Designing a minibinder against a bacterial PIN domain

The surface we want to cover is mostly helical, with an exposed tryptophan, a stretch of hydrophobic side chains, and polar and positively charged groups around them. It belongs to our target, a PIN domain-containing protein from a Verrucomicrobiales bacterium.

Here is the target: MKTAIDSSVLWCLIKRQPGFESWQQVLWRAGQDGELVVCPIVFAEISPAFTSANHTLQNLLKIGVRYEQLEPTSAYLAGEIHTAYRQAGGPRTNILPDFLIAAHARRQADRLAAVDRGYLRHFFPDLPVLAP

And here is the starting binder, 85 residues long: DVLDFEKKIKKKVKELLAEVGEIMNSEMFQIEVKELVKKFKKELKKIQKSYDETGDEEKYKKLVEEAISKFMKDVLFLLLQFNAR

This is the structural model for those sequences.
């Protein structure tokens, strides 16, 4: 079982937001069941918490989280979903990063661990979402 | 053998805490590590009580291994939190 992790989960852990203990339990169990990964977009979004690329990577590795490159097929899927979103009247907002994160999980993992699931239910209904 | 199993477990915990202490020596970090140790010991007491009542050695070892794994991961999550800005 391979679990991609959204930035929302990592920020919850780093900032000790309400519910972070439940997320620690969830990620511990997911790590027992298989791999934990982040895509480049998630890595970039959490980088402000650390002092360098290596510092970020080493802290993720200590909790069992591996960096994973984005494949062209995943990037293409995100573009397709974004096109459909715009054609359905979706406003021009900074939502493409969310689509890239979800598309990576859909193509390159088995599920996505995420705090906010509203856009996932709508745009990625076939993507399993892991939560507490 | 249960005694050998418990000896290996104690060694793993000591090695992790020594390694983490070399990386992060903050007083607040050490206080929080002590709280994690208290929770871990409480969980081990619950597992020991279950073993005393059932005699199920395989369940005992499994539950202890899970408790150790979770404890060690919780310490590493705490380290992440202290290494972040």
């Amino acid at each position: 079982m391979k679990t991609a992790i959204d930035s929302s989960v990592l920020w919850c852990l780093i900032k000790r937001q309400p519910g972070f203990e439940s997320w620690q339990q969830v990620l511990w169990r997911a790590g027992q069941d298989g791999e934990l990964v982040v895509c480049p977009i998630v890595f970039a979004e959490i980088s402000p918490a650390f002092t360098s690329a290596n510092h970020t990577l080493q802290n993720l590795l200590k909790i069992g989280v591996r960096y994973e490159q984005l494949e062209p097929t995943s990037a293409y899927l995100a573009g397709e979903i974004h096109t459909a979103y715009r054609q359905a009247g979706g406003p021009r907002t900074n939502i493409l990063p969310d689509f890239l994160i979800a598309a990576h999980a859909r193509r390159q993992a088995d599920r996505l661990a995420a705090v906010d699931r509203g856009y996932l239910r709508h745009f990625f209904p076939d993507l399993p979402v892991l939560a507490p | 053998d249960v005694l050998d199993f418990e000896k290996k477990i104690k060694k793993k915990v000591k090695e992790l805490l020594a390694e983490v202490g070399e990386i992060m020596n903050s007083e607040m970090f050490q206080i929080e590590v002590k709280e994690l140790v208290k929770k871990f010991k409480k969980e081990l007491k619950k597992i020991q009580k279950s073993y005393d009542e059932t005699g199920d050695e395989e369940k005992y070892k499994k539950l202890v291994e899970e408790a150790i794994s979770k404890f060690m991961k919780d310490v590493l999550f705490l380290l992440l939190q202290f290494n972040a800005r």

The binder meets this surface mainly through its third helix and the short tail beyond. Each variant is built on the baseline, meaning the best design so far. All structures and binding effects are a prediction model's presumably reasonable guesses, not measurements.

We begin in the binder's tail with A to E at position 84, where alanine rests against target F50. Predicted binding heads sharply downward, and we keep the starting design. The model cannot place this variant reliably, but a charged group is plausibly a poor neighbor for that aromatic ring.

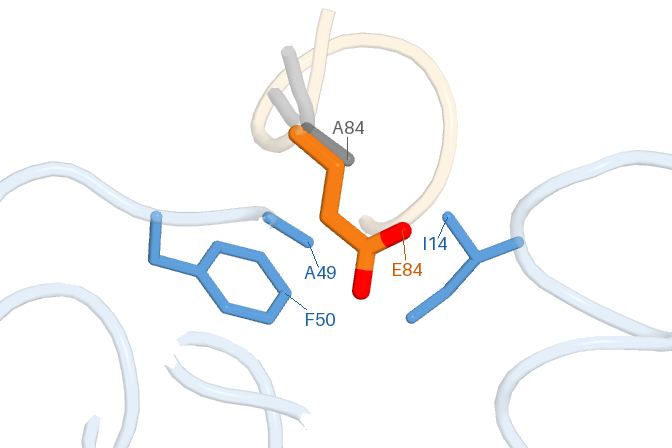
A to E at position 84, overlaid on the earlier pose, with the old side chain gray, the new one orange, and target I14, A49 and F50 blue. Only one of the repeated predictions is pictured each time, with dashes for its possible hydrogen bonds; the text goes by what most predictions agree on, which may be fewer bonds.

Now take S to V at position 69, in the third helix. The serine lies against target W28 and hydrogen-bonds to it and Q32. In the model, this variant greatly underperforms the baseline and is dropped. No dependable bound arrangement emerges; perhaps valine, which branches close to the backbone, fits this spot badly.

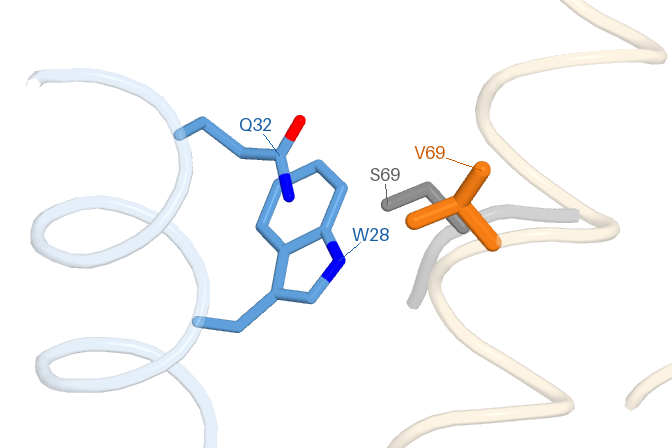
S to V at position 69, with target W28 and Q32.

One turn along comes K to F at position 73. The lysine lies across target W28 and I63 and hydrogen-bonds to the I63 backbone. Computationally, this binder compares very favorably with the baseline and replaces it. The ring contacts target Q24, L27, W28 and I63, probably filling a largely hydrophobic hollow better than a charged chain can. Elsewhere, binder K70 gains a hydrogen bond to target Q25, while binder L80 leaves target I14 and binder R85 loses its bond to the target's F50 backbone.

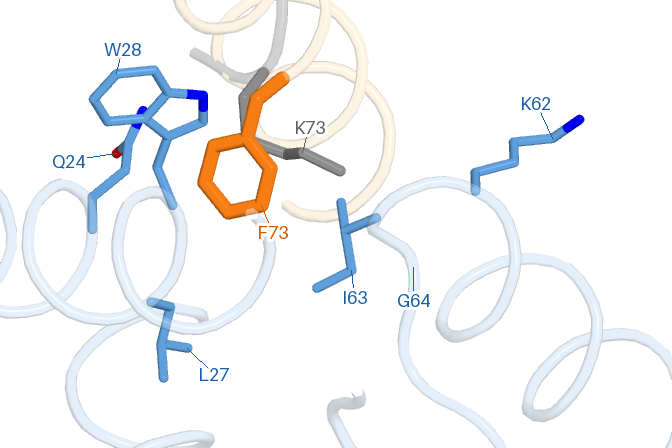
K to F at position 73, with target Q24, L27, W28 and I63.

Next is F to Y at position 82, a third-helix residue that only grazes target R16. At a glance, the prediction looks neutral, so phenylalanine stays. Tyrosine makes the same glancing contact, and its hydroxyl apparently finds little to do.

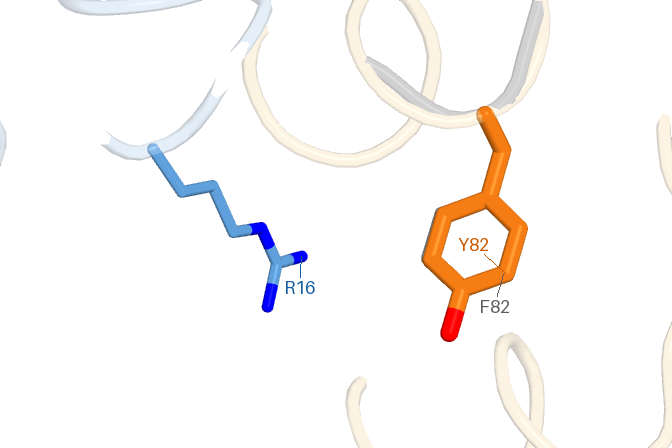
F to Y at position 82, with target R16.

Over in the first helix, we have I to E at position 23, where isoleucine scarcely reaches target K62. The model's call is that binding is up, and E23 joins F73 in the baseline. Glutamate forms a salt bridge with that lysine, and the pairing of opposite charges likely explains the gain.

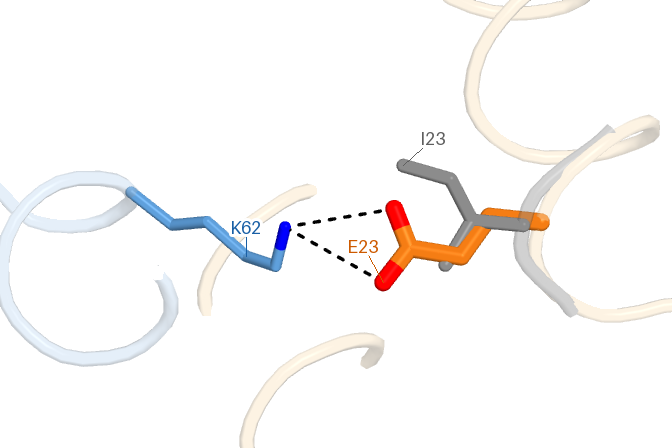
I to E at position 23, with target K62.

At the tail's tip, consider R to L at position 85. The arginine leans on target A49 and makes backbone hydrogen bonds with target K15 and A49. With leucine in place, predicted binding matches the baseline, which stands. Those contacts persist and leucine adds packing against target F50 and T51, suggesting that extra contact here is worth little.

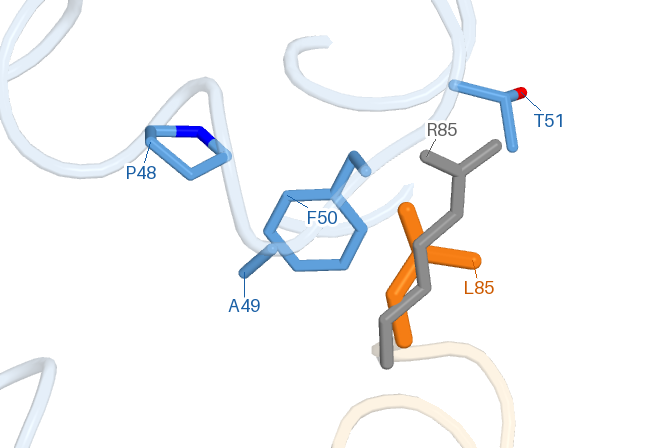
R to L at position 85, with target A49, F50 and T51.

Back in the third helix is L to A at position 76, where leucine sits against target K62. The predicted direction is downward, so leucine stays. Alanine still touches that lysine, but presumably covers less of its hydrocarbon stem.

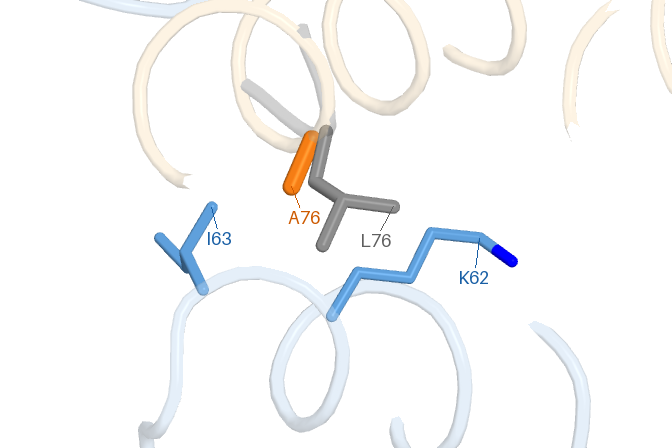
L to A at position 76, with target K62 and I63.

Then comes L to M at position 80, where leucine nestles among target F50, N59 and I63. This variant's modelled binding parallels the baseline, and we keep leucine. Methionine reaches the same partners, as we might expect from a hydrophobic chain of similar size.

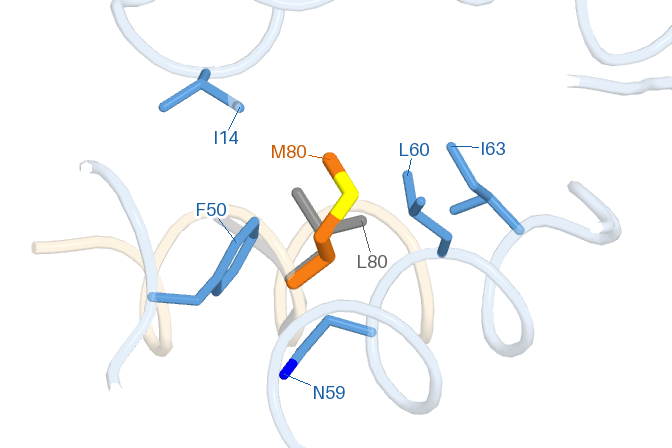
L to M at position 80, with target F50, N59 and I63.

What about E to W at position 23, replacing the glutamate paired with target K62? Computationally, it binds far less favorably than the baseline and is discarded. Tryptophan lies against the lysine, but that contact apparently cannot replace the charge attraction.

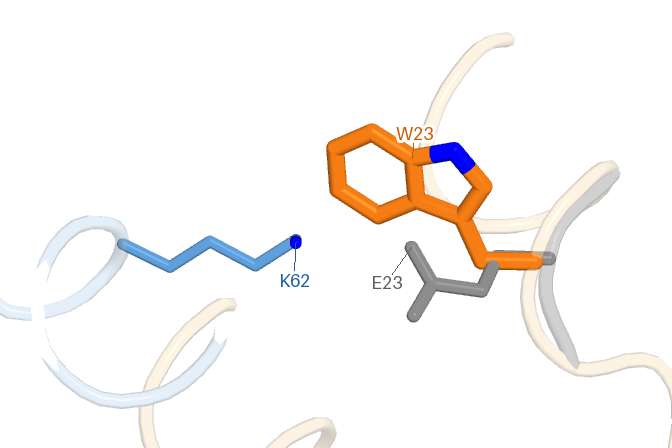
E to W at position 23, with target K62.

E to P at position 23 replaces that same salt-bridging glutamate. The quick reading is that it badly hurts predicted binding, so we set it aside. Proline keeps no lasting contact with the target and, lacking a backbone amide hydrogen, may also disturb the first helix.

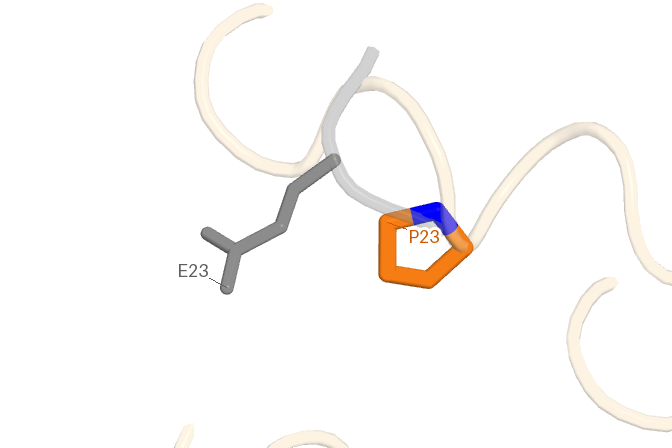
E to P at position 23, with the earlier binder overlaid on the new pose.

We return to the tail for R to K at position 85, where arginine touches target A49 and makes backbone bonds to it and K15. The computed call is flat, and arginine stays. Lysine loses the packing but keeps the bonds, which suggests that the backbone matters more here than the side chain.

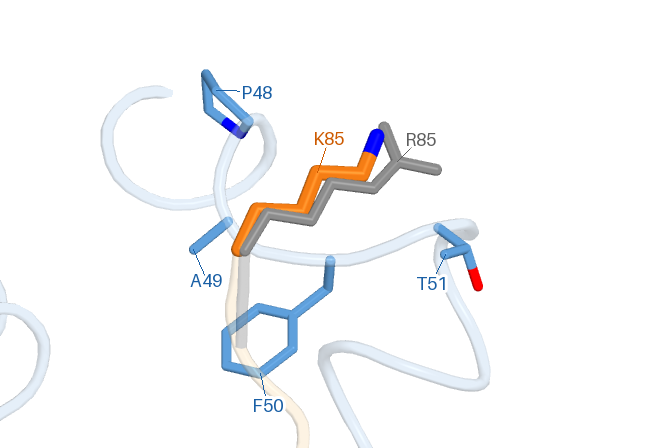
R to K at position 85, with target A49, F50 and T51.

E to K at position 23 reverses the charge of the residue paired with target K62. With lysine in place, the binder is predicted to fall far short of the baseline, so glutamate remains. The new side chain finds no stable partner, and like charges probably repel where opposite ones attracted.

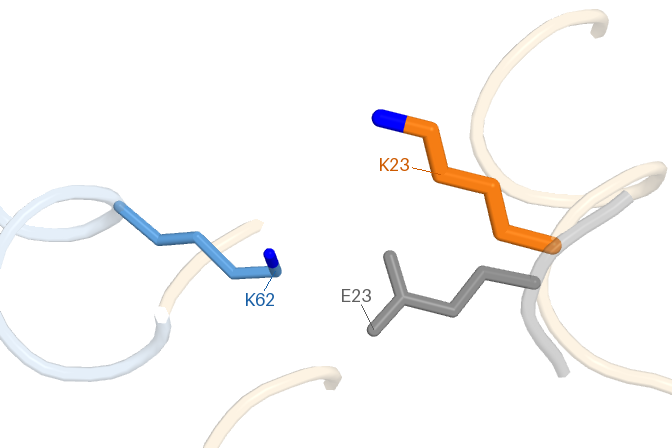
E to K at position 23, with target K62.

Now consider K to L at position 70, in the third helix. The lysine lies along target Q25 and W28 and hydrogen-bonds to Q25. Predicted binding moves downward, and we retain lysine. Leucine touches only W28, and may be too short and nonpolar for this partly polar spot.

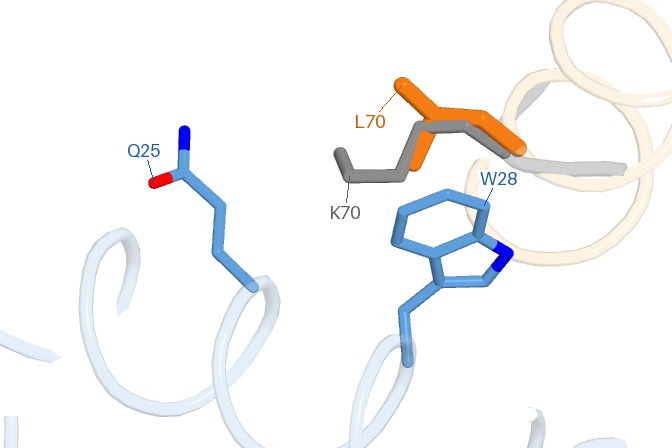
K to L at position 70, with target Q25 and W28.

Next door, S to Y at position 69 replaces the serine bonded to target W28 and Q32. Its modelled binding runs level with the baseline, which we keep. Tyrosine rests on W28 without those hydrogen bonds, so they appear dispensable. Meanwhile binder A84 picks up target I14, and binder K70 and F73 lose their packing with target Q25 and Q24, respectively.

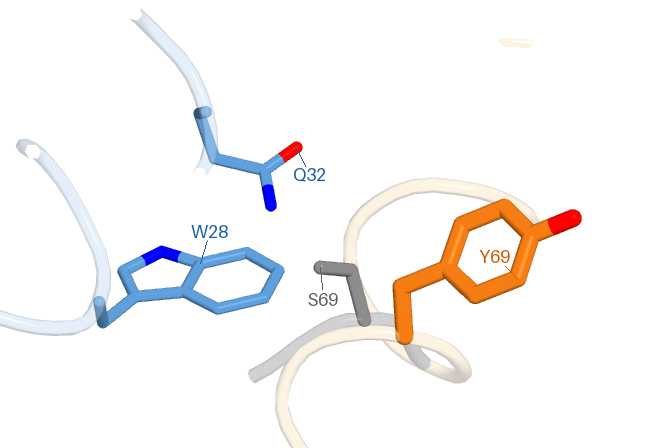
S to Y at position 69, with target W28 and Q32.

S to D at position 69 puts a charge in place of the same hydrogen-bonding serine. Computationally, it binds comparably to the baseline and is not adopted. Aspartate also keeps only the packing on target W28, with the same shifts elsewhere. Valine's trouble may therefore have been its shape, although it was tried on an earlier baseline.

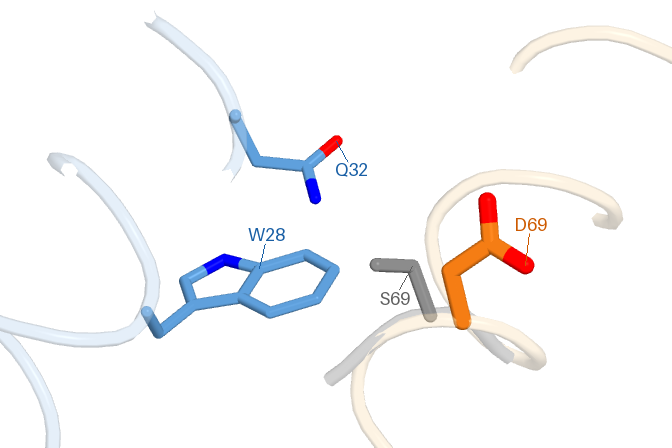
S to D at position 69, with target W28 and Q32.

K to R at position 70 revisits the lysine that contacts target Q25 and W28. In brief, the substitution seems neutral in the model, and lysine stays. Arginine, like leucine, keeps only W28, so a long, positively charged side chain may matter more than the Q25 contact itself.

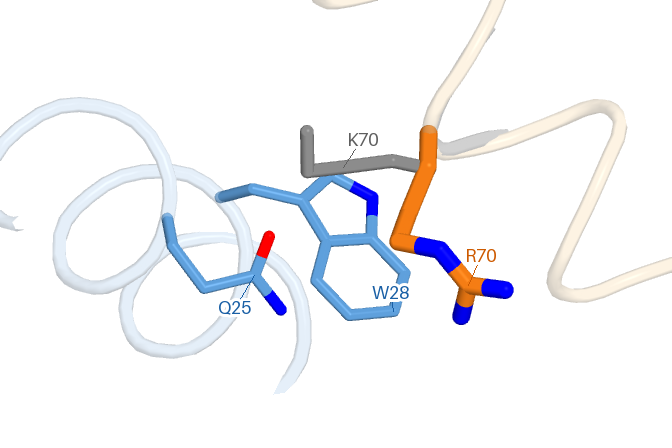
K to R at position 70, with target Q25 and W28.

At the end of the third helix is N to Y at position 83, where asparagine touches and hydrogen-bonds to target N59. Here the call is that predicted binding is far down, and asparagine remains. Tyrosine meets target H55 instead; binder L80 regains target I14, but binder R85 loses its packing and backbone bond with target A49. The bulky ring probably both breaks a polar match and displaces the tail.

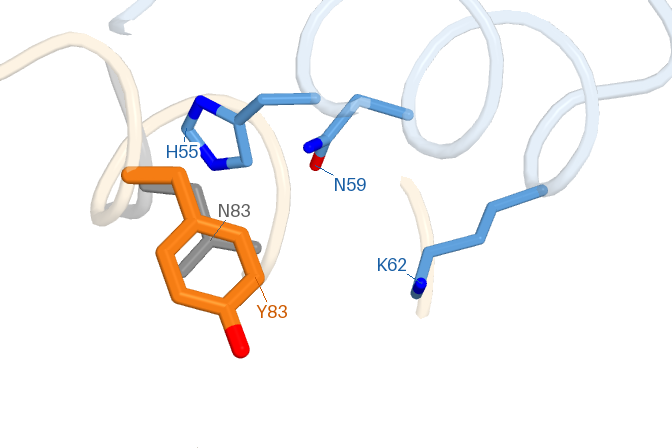
N to Y at position 83, with target H55, N59 and K62.

L to I at position 80 reshapes the side chain among target F50, N59 and I63. With isoleucine in place, the modelled binder appears to match the baseline, so leucine stays. Isoleucine holds those partners and adds target K62, while binder K70 loses its hydrogen bond to target Q25. The site seems to accept several similarly sized hydrophobic shapes.

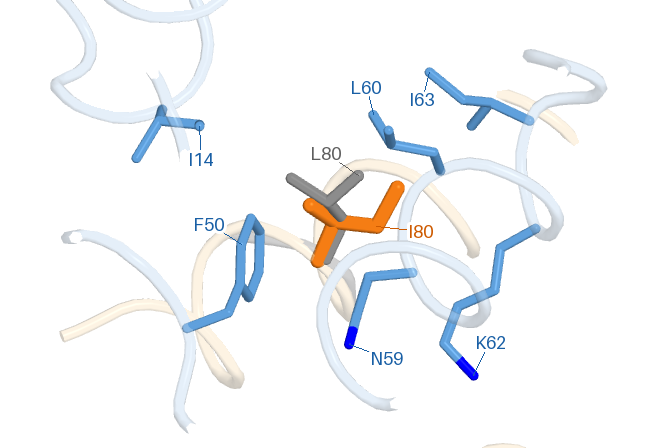
L to I at position 80, with target F50, N59, K62 and I63.

Now take F to V at position 77, where the ring extends from the third helix to target L13, Q24 and I63. Predicted binding moves upward, and V77 enters the baseline. Valine keeps Q24 and I63 but gives up L13. The contacts do not explain the gain, though a smaller residue might ease crowding beside binder F73.

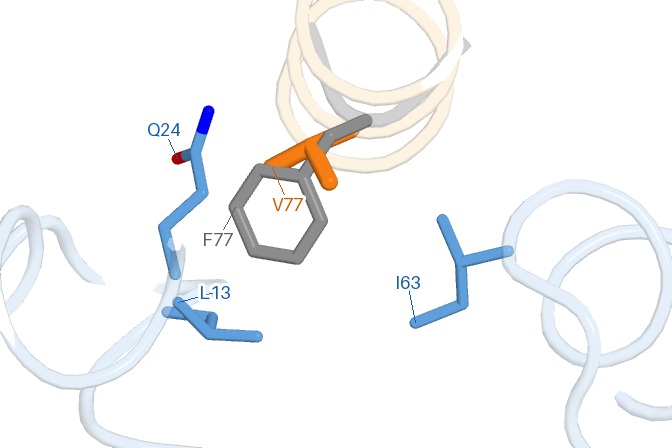
F to V at position 77, with target L13, Q24 and I63.

That gives us the best design overall, carrying I to E at position 23, K to F at position 73 and F to V at position 77. It is predicted to bind far better than the start, and the model is confident of its interface.

Here is its sequence: DVLDFEKKIKKKVKELLAEVGEEMNSEMFQIEVKELVKKFKKELKKIQKSYDETGDEEKYKKLVEEAISKFMFDVLVLLLQFNAR

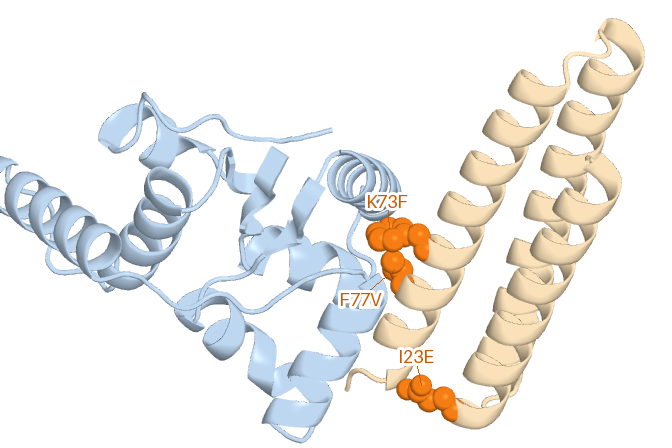
The whole final complex, with the target pale blue, the binder pale orange, and the substituted side chains as orange spheres.

So what does this target want? The predictions favor a helix that sets an aromatic ring at binder position 73 against target L27, W28 and I63, with valine preferred to a second phenylalanine at 77. Along that helix, they favor leucine over alanine at 76, a medium-sized hydrophobic residue at 80, lysine or arginine at 70, and asparagine at 83 to pair with target N59. From the first helix, they want glutamate at 23 facing target K62. Binder E32, D74 and Q81 also make polar contacts, but were never varied.

The predictions leave some freedom at binder positions 82 and 85, and accept serine, tyrosine or aspartate at 69. They warn against valine at 69, leucine at 70, a bulky ring at 83, a negative charge at 84 beside target F50, and giving up the salt bridge at 23.